# Designing a minibinder for a CdiI immunity protein

The surface we are covering is a short helix and its flanking loops, where aromatic and aliphatic side chains lie beside acidic ones. It belongs to a CdiI immunity protein domain-containing protein from Arthrobacter.

Here is the target: MAGSSLTLHEVYLHYLNSGGFFDEFEMDAYLHGLIPLPREERNCIAQAVNELIDDLLAGGGTGRRPRASYSRTP

And here is the starting binder, 73 residues long: GGFDEESVIEFVDKAAKDLELAEKLADILERILNGSNDDDDDYWYGGISPSRLDIIKQALKVLKAAIKKLKKQ

Computed backbone of the complex, before any changes:
């Protein structure tokens, strides 16, 4: 399990960067399954998570894989 | 994981310690429970399951009690 509070904040920063509209508390509540979010916002979160996973697989910040738009989203 | 009752309860308890967060979450949960929008399909992937609704009702009860207690201070 990645660092819980730092990982959430990193997902949120990616979410904002992708055009996310809701705040970190609302995103956190959604991820816990407590509240819904509109489909566009759910997609932004999925993209943020996928980017974090890509960063982790690439060795976590050595610059091995530059941050780029993920072109293949589910 | 995703929808885990223990994880939800812990999140609600954490929010219940802060009046502003508790009121914000309670307001959202009340809107969900009132079903004010029959187009909830855009928010949920096919509506809200009965077990999720029950957890939301429990969370709202906890938040309302916490808000009442916090306002007494």
């Amino acid at each position: 399990m990645a660092g819980s509070s730092l990982t959430l904040h990193e997902v949120y920063l990616h979410y904002l960067n992708s055009g996310g509209f809701f705040d970190e508390f609302e995103m956190d509540a959604y991820l816990h399954g407590l509240i819904p979010l509109p489909r566009e916002e759910r997609n932004c979160i999925a993209q943020a998570v996928n980017e974090l996973i890509d960063d982790l697989l690439a060795g976590g910040g050595t610059g091995r894989r530059p941050r780029a738009s993920y072109s293949r989203t589910p | 994981g995703g929808f885990d009752e223990e994880s939800v309860i812990e999140f609600v308890d954490k929010a219940a310690k802060d009046l502003e967060l508790a009121e914000k979450l309670a307001d959202i949960l009340e809107r969900i429970l009132n079903g004010s929008n029959d187009d909830d399909d855009d928010y949920w992937y096919g509506g809200i399951s009965p077990s999720r609704l029950d957890i939301i009702k429990q969370a709202l009860k906890v938040l309302k009690a916490a808000i009442k207690k916090l306002k007494k201070q």

Every structure and outcome comes from computation, and none has been measured. We compare each mutant with the parent sequence, meaning the best design so far.

## The binder's helices and the target's hydrophobic patch

When W44->K and I56->M are applied, predicted binding strengthens. The starting binder has no reliable placement, but now M56, in helix 3, rests on target L34 and P36, while loop residue K44 grazes target P38 and R39. Flexible, nonpolar methionine plausibly suits that patch, though we cannot divide the credit. Both changes carry forward.

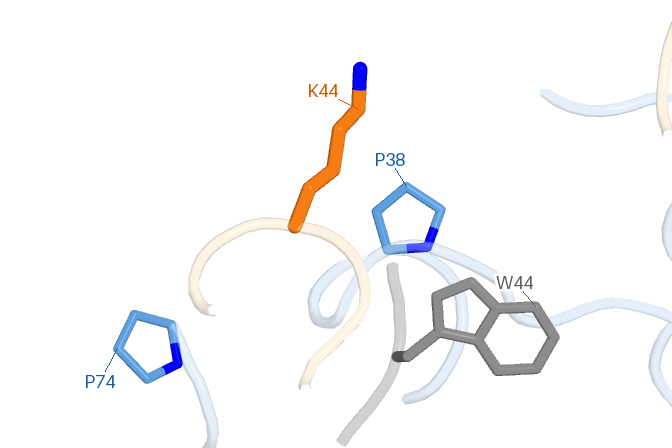
W44->K near target P38 and P74, with the old side chain overlaid in gray, the new one orange and the target blue. Only one of the repeated predictions is pictured each time, with dashes for its possible hydrogen bonds; the text goes by what most predictions agree on, which may be fewer bonds.

Were the binder to take on L25->I and M56->F, the predicted result would be a large loss of binding. In the parent sequence, L25 of helix 2 touches target F25 and L34; the mutant has no dependable docking. Either altered branching or a rigid ring could spoil the fit around target L34.

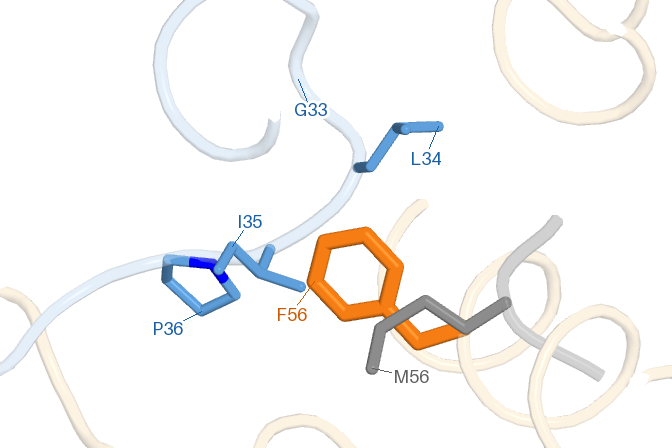
M56->F beside target G33, L34, I35 and P36.

With K24->Q, L29->I and M56->K, modelled affinity falls sharply, and the placement becomes uncertain. The binder gives up the charge that pairs K24 with target D23, reshapes L29 against target L34, and puts a charge where methionine meets nonpolar surface. Any of these could hurt.

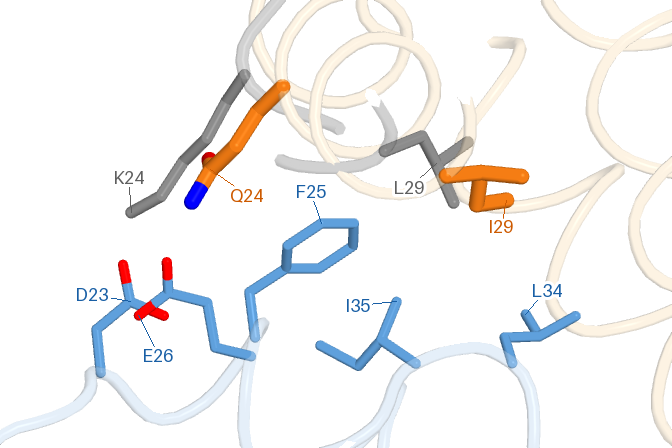
K24->Q and L29->I with target D23, F25, E26, L34 and I35.

Engineered into the parent sequence, S7->G and M56->I loosen predicted binding, leaving no convincing pose. Binder S7 only brushes target H32, but glycine may destabilize helix 1, and isoleucine may reach target L34 and P36 less readily than methionine.

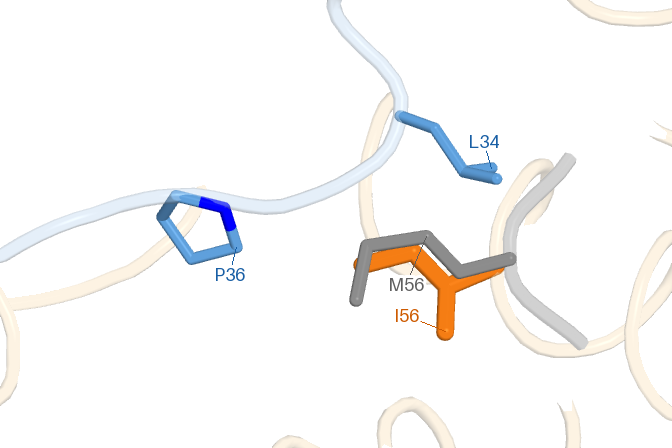
M56->I beside target L34 and P36.

When S7->T, L25->V and R52->T are applied, binding is expected to weaken greatly. The complex is no longer well defined. Binder R52 hydrogen-bonds to the backbone of target G33, a distance threonine may not span, and valine offers target F25 and L34 less surface than leucine.

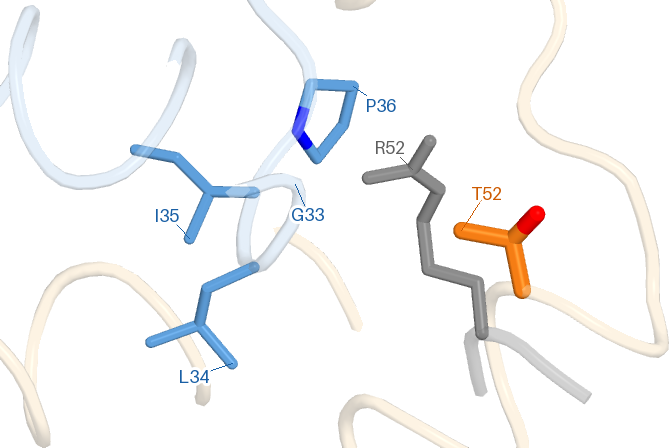
R52->T overlaid on the parent pose, near target G33 through P36.

Were the binder to adopt L21->K and L25->E, we would predict a severe loss of binding. Both leucines lie against target F25, and without them no clear arrangement emerges. The likely problem is the cost of burying charges against an aromatic ring.

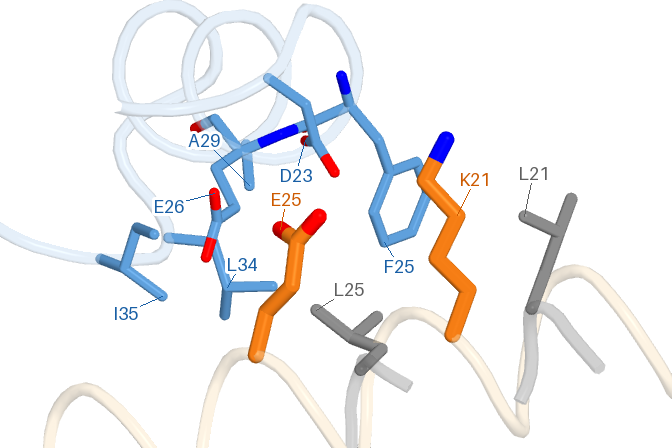
L21->K and L25->E overlaid on the parent pose, around target F25 and L34.

## The target's loop backbone and the binder's long loop

With D4->N, G47->P and R52->Q, computed affinity rises. Where arginine bonds to the backbone of target G33, the glutamine amide reaches that of L34 too. Binder N4 now skims target H32, and P47 meets target P74. Elsewhere, binder S7 bonds to the backbone of target H32, while Y45 engages target F22 and E26. Proline may help by stiffening the loop. All three changes join the parent sequence.

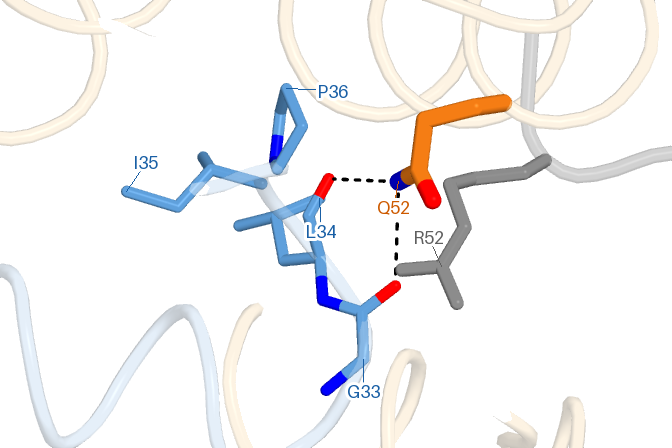
R52->Q beside target G33, L34, I35 and P36.

Built into this parent sequence, L25->M, K44->T and Q52->G loosen modelled binding drastically, with no trustworthy pose. Glycine cannot supply glutamine's side-chain hydrogen bonds, and threonine lacks the long stem that K44 now lays on target F21 and F22. The methionine's own effect is hidden among these.

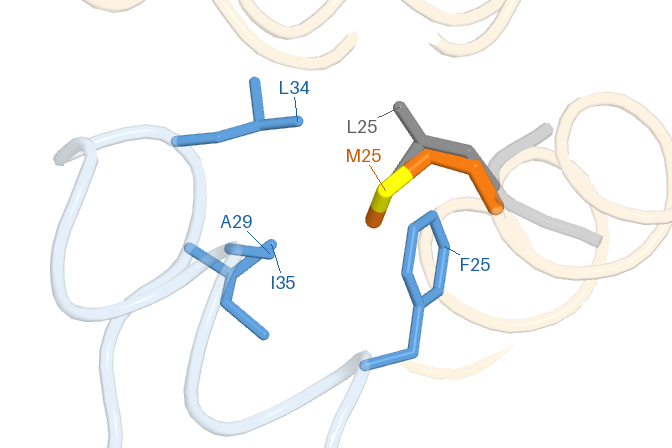
L25->M among target F25, A29, L34 and I35.

When P47->I and M56->W are applied, predicted binding weakens greatly and the docking is unresolved. Tryptophan may be too bulky for methionine's place against target L34, I35 and P36, and the loop also loses the proline that touches target P74.

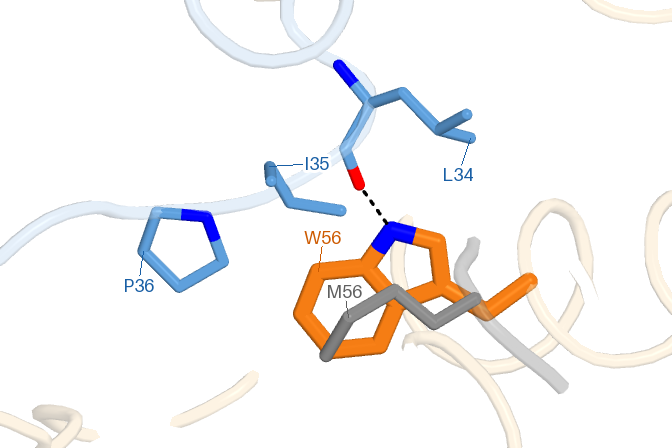
M56->W beside target L34, I35 and P36.

Were the binder to take on F3->P and Q52->T, the computed result would be a loss of binding. Position 3 leaves target G33, and threonine makes none of glutamine's bonds to the target backbone. Binder Y45 also loses its hydrogen bonds to target E26 and L37, suggesting that the disturbance spreads.

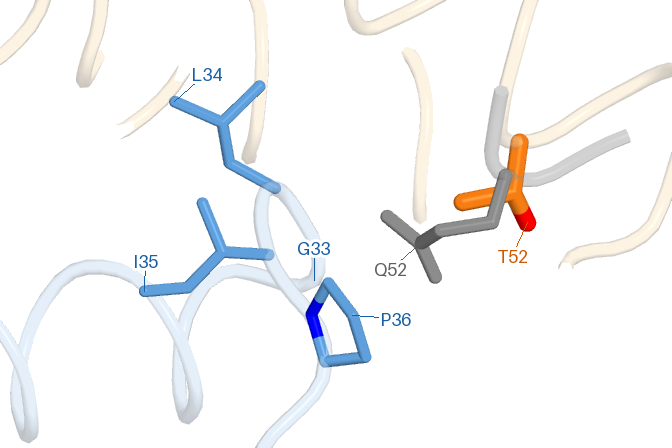
Q52->T near target G33 through P36.

With K44->V and Q52->Y, predicted affinity falls. Tyrosine covers target L34, I35 and P36 and bonds to the I35 backbone in place of G33 and L34. But valine leaves target F21 and F22, and binder Y45 releases target F22 and E26. The new contacts apparently do not repay those losses.

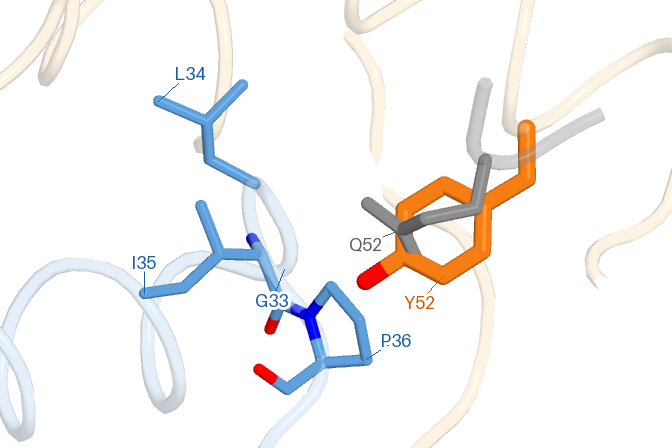
Q52->Y near target G33 through P36.

Introduced into the parent sequence, L25->K and Y45->R loosen computed binding severely, and no reliable pose remains. Binder Y45 sits against target F22 and I35, hydrogen-bonds to target E26 and pairs backbones with target L37. Arginine might suit the acid but lacks the ring, while lysine brings charge to the hydrophobic patch.

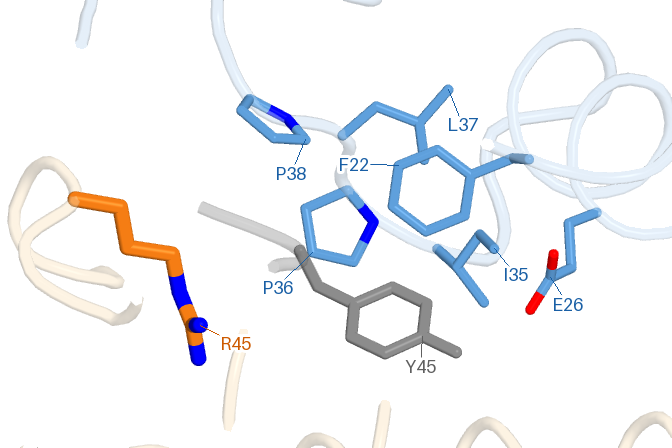
Y45->R overlaid on the parent pose, near target F22, E26, I35 and L37.

## The target's helix and the rim of the interface

When F11->H and M56->W are applied, binding is expected to weaken sharply. Binder F11, in helix 1, spans target F25, D28, A29, H32 and L34; the mutant cannot be placed with confidence. Histidine is smaller and more polar, but tryptophan is again a suspect.

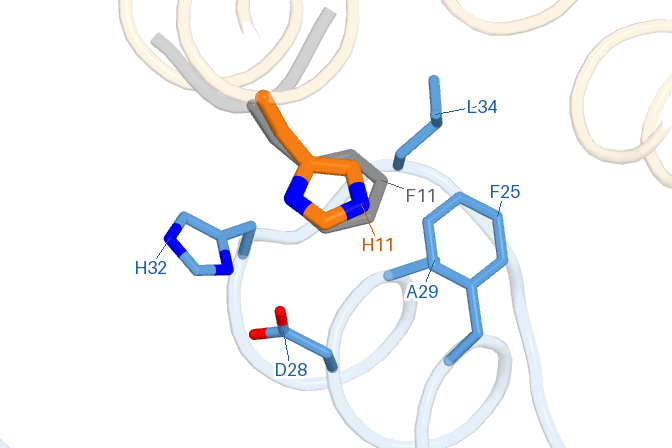
F11->H overlaid on the parent pose, among target F25, D28, A29, H32 and L34.

Were the binder to adopt G1->S and E10->V, we would predict an improvement in binding. Neither position holds a lasting target contact, before or after. Binder Q52 gains a bond to the backbone of target I35, and F3 leaves target G33, but the contacts do not really explain this result. We keep both changes.

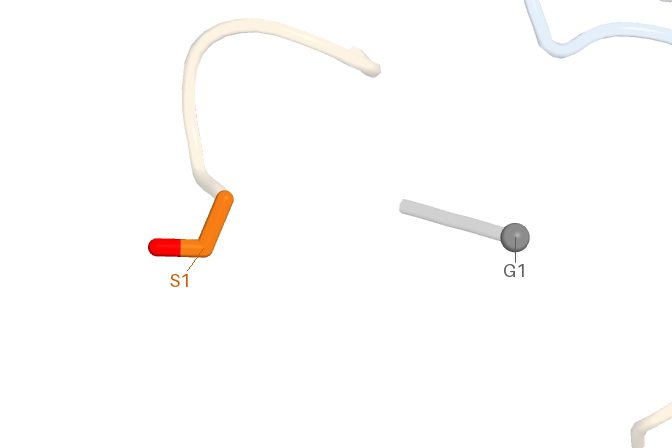
G1->S in overlay, with no target residue close enough to draw.

With N4->T, I32->D and P47->L, modelled affinity falls. Position 4 still skims target H32, but aspartate only grazes target I35, where isoleucine fits closely, and position 47 leaves target P74. Binder E6 picks up target H32 as S7 and V8 lose their bonds to its backbone. Charge beside a nonpolar loop may be part of the cost.

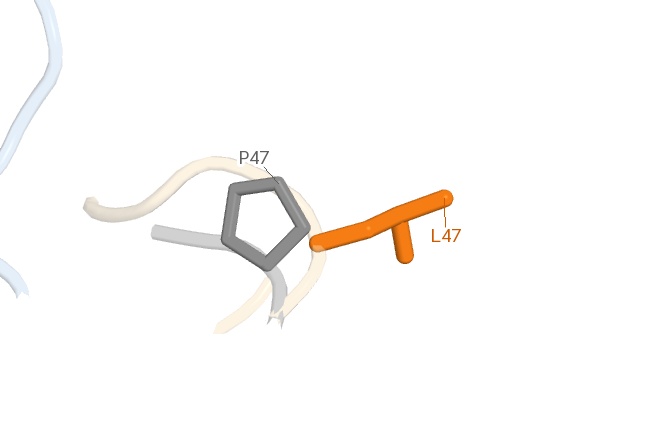
P47->L in overlay, with no target residue near enough to show.

Engineered into the parent sequence, F11->L and A59->E loosen predicted binding. Leucine keeps target A29, H32 and L34 but misses F25 and D28, suggesting that the ring's breadth matters. Binder E59 makes fuller contact with target L34 than alanine does, while K24 loses its salt bridge to target D23.

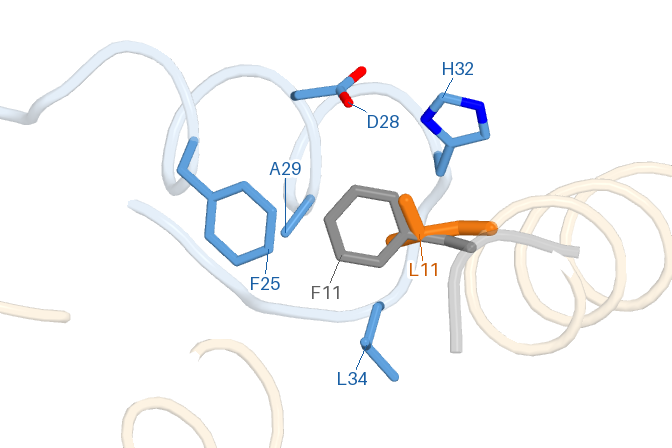
F11->L among target F25, D28, A29, H32 and L34.

When G35->A and Y43->P are applied, computed binding strengthens. Neither position steadily touches the target in either design, so the effect is probably indirect: alanine favors a helix, and proline restricts a loop. Binder K44 gains a salt bridge with target E26 and I48 settles on target P36, although binder V8, V12 and I28 shed contacts. Both changes carry forward.

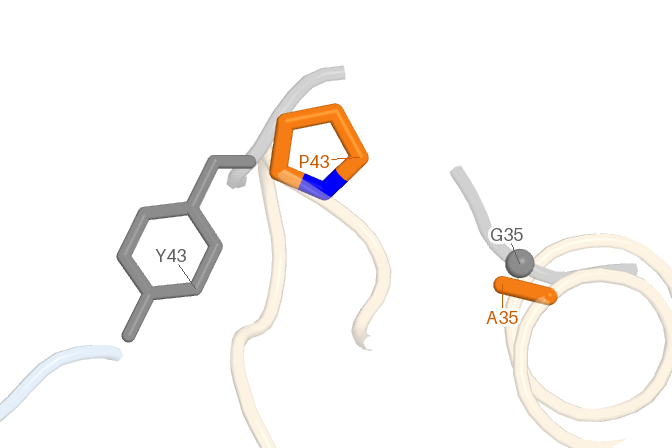
G35->A and Y43->P, with no target residue close enough to draw.

Were the binder to take on I48->V, Q52->N and M56->I, the predicted result would be essentially unchanged binding. Valine still meets target P36, asparagine drops the bond to target L34, and isoleucine merely brushes that residue. New contacts, from binder I28 to target F25 and from Y45 to target L37, may compensate. The parent sequence stays.

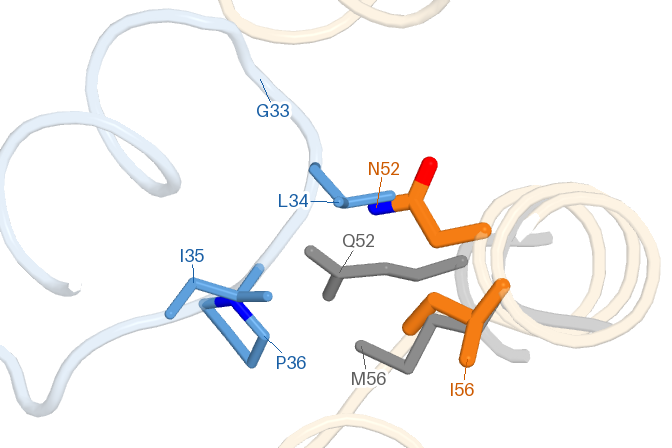
M56->I and Q52->N near target G33 through P36.

With F11->S and L25->F, expected affinity falls. The binder shifts, and serine retains only target H32. The new phenylalanine takes up target A29 and H32 and keeps L34, but neither changed residue covers the target's own F25, which may explain the loss.

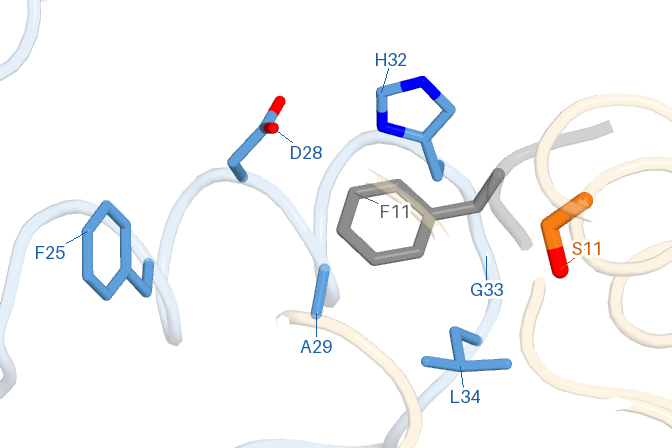
F11->S near target F25, D28, A29, H32, G33 and L34.

## The whole interface

The best design combines G1->S, D4->N, E10->V, G35->A, Y43->P, W44->K, G47->P, R52->Q and I56->M. It is predicted to bind far better than the start, with a confidently modelled interface.

Its sequence is: SGFNEESVIVFVDKAAKDLELAEKLADILERILNASNDDDDDPKYGPISPSQLDIMKQALKVLKAAIKKLKKQ

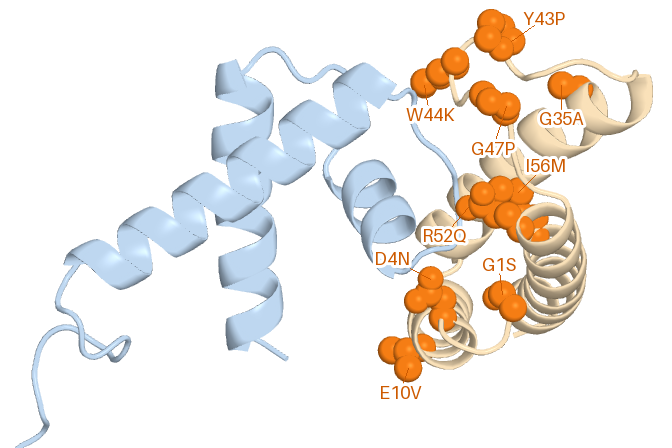
The whole complex, with the target pale blue, the binder pale orange and side chains that differ from the start as orange spheres.

So what does this target want? The predictions favor nonpolar cover over target F25 and L34, supplied by a broad ring at binder position 11 and leucines at 21, 25 and 29. Around that core, they favor lysines at 24 and 44 for target D23 and E26, tyrosine at 45 against target F22 and E26, and serine at 7 for the backbone of target H32.

Along target L34 to P36, they favor aliphatic side chains at binder positions 32 and 48, glutamine at 52 and methionine at 56, although asparagine and isoleucine at those last two are tolerated in one combination. Prolines in the long loop also accompany predicted gains.

They disfavor charge at binder positions 21, 25, 32 and 56, aromatic bulk at 56, and smaller side chains at 11. Every mutant replacing binder L25 fares worse. Because the changes always come in groups, each of these preferences remains an inference.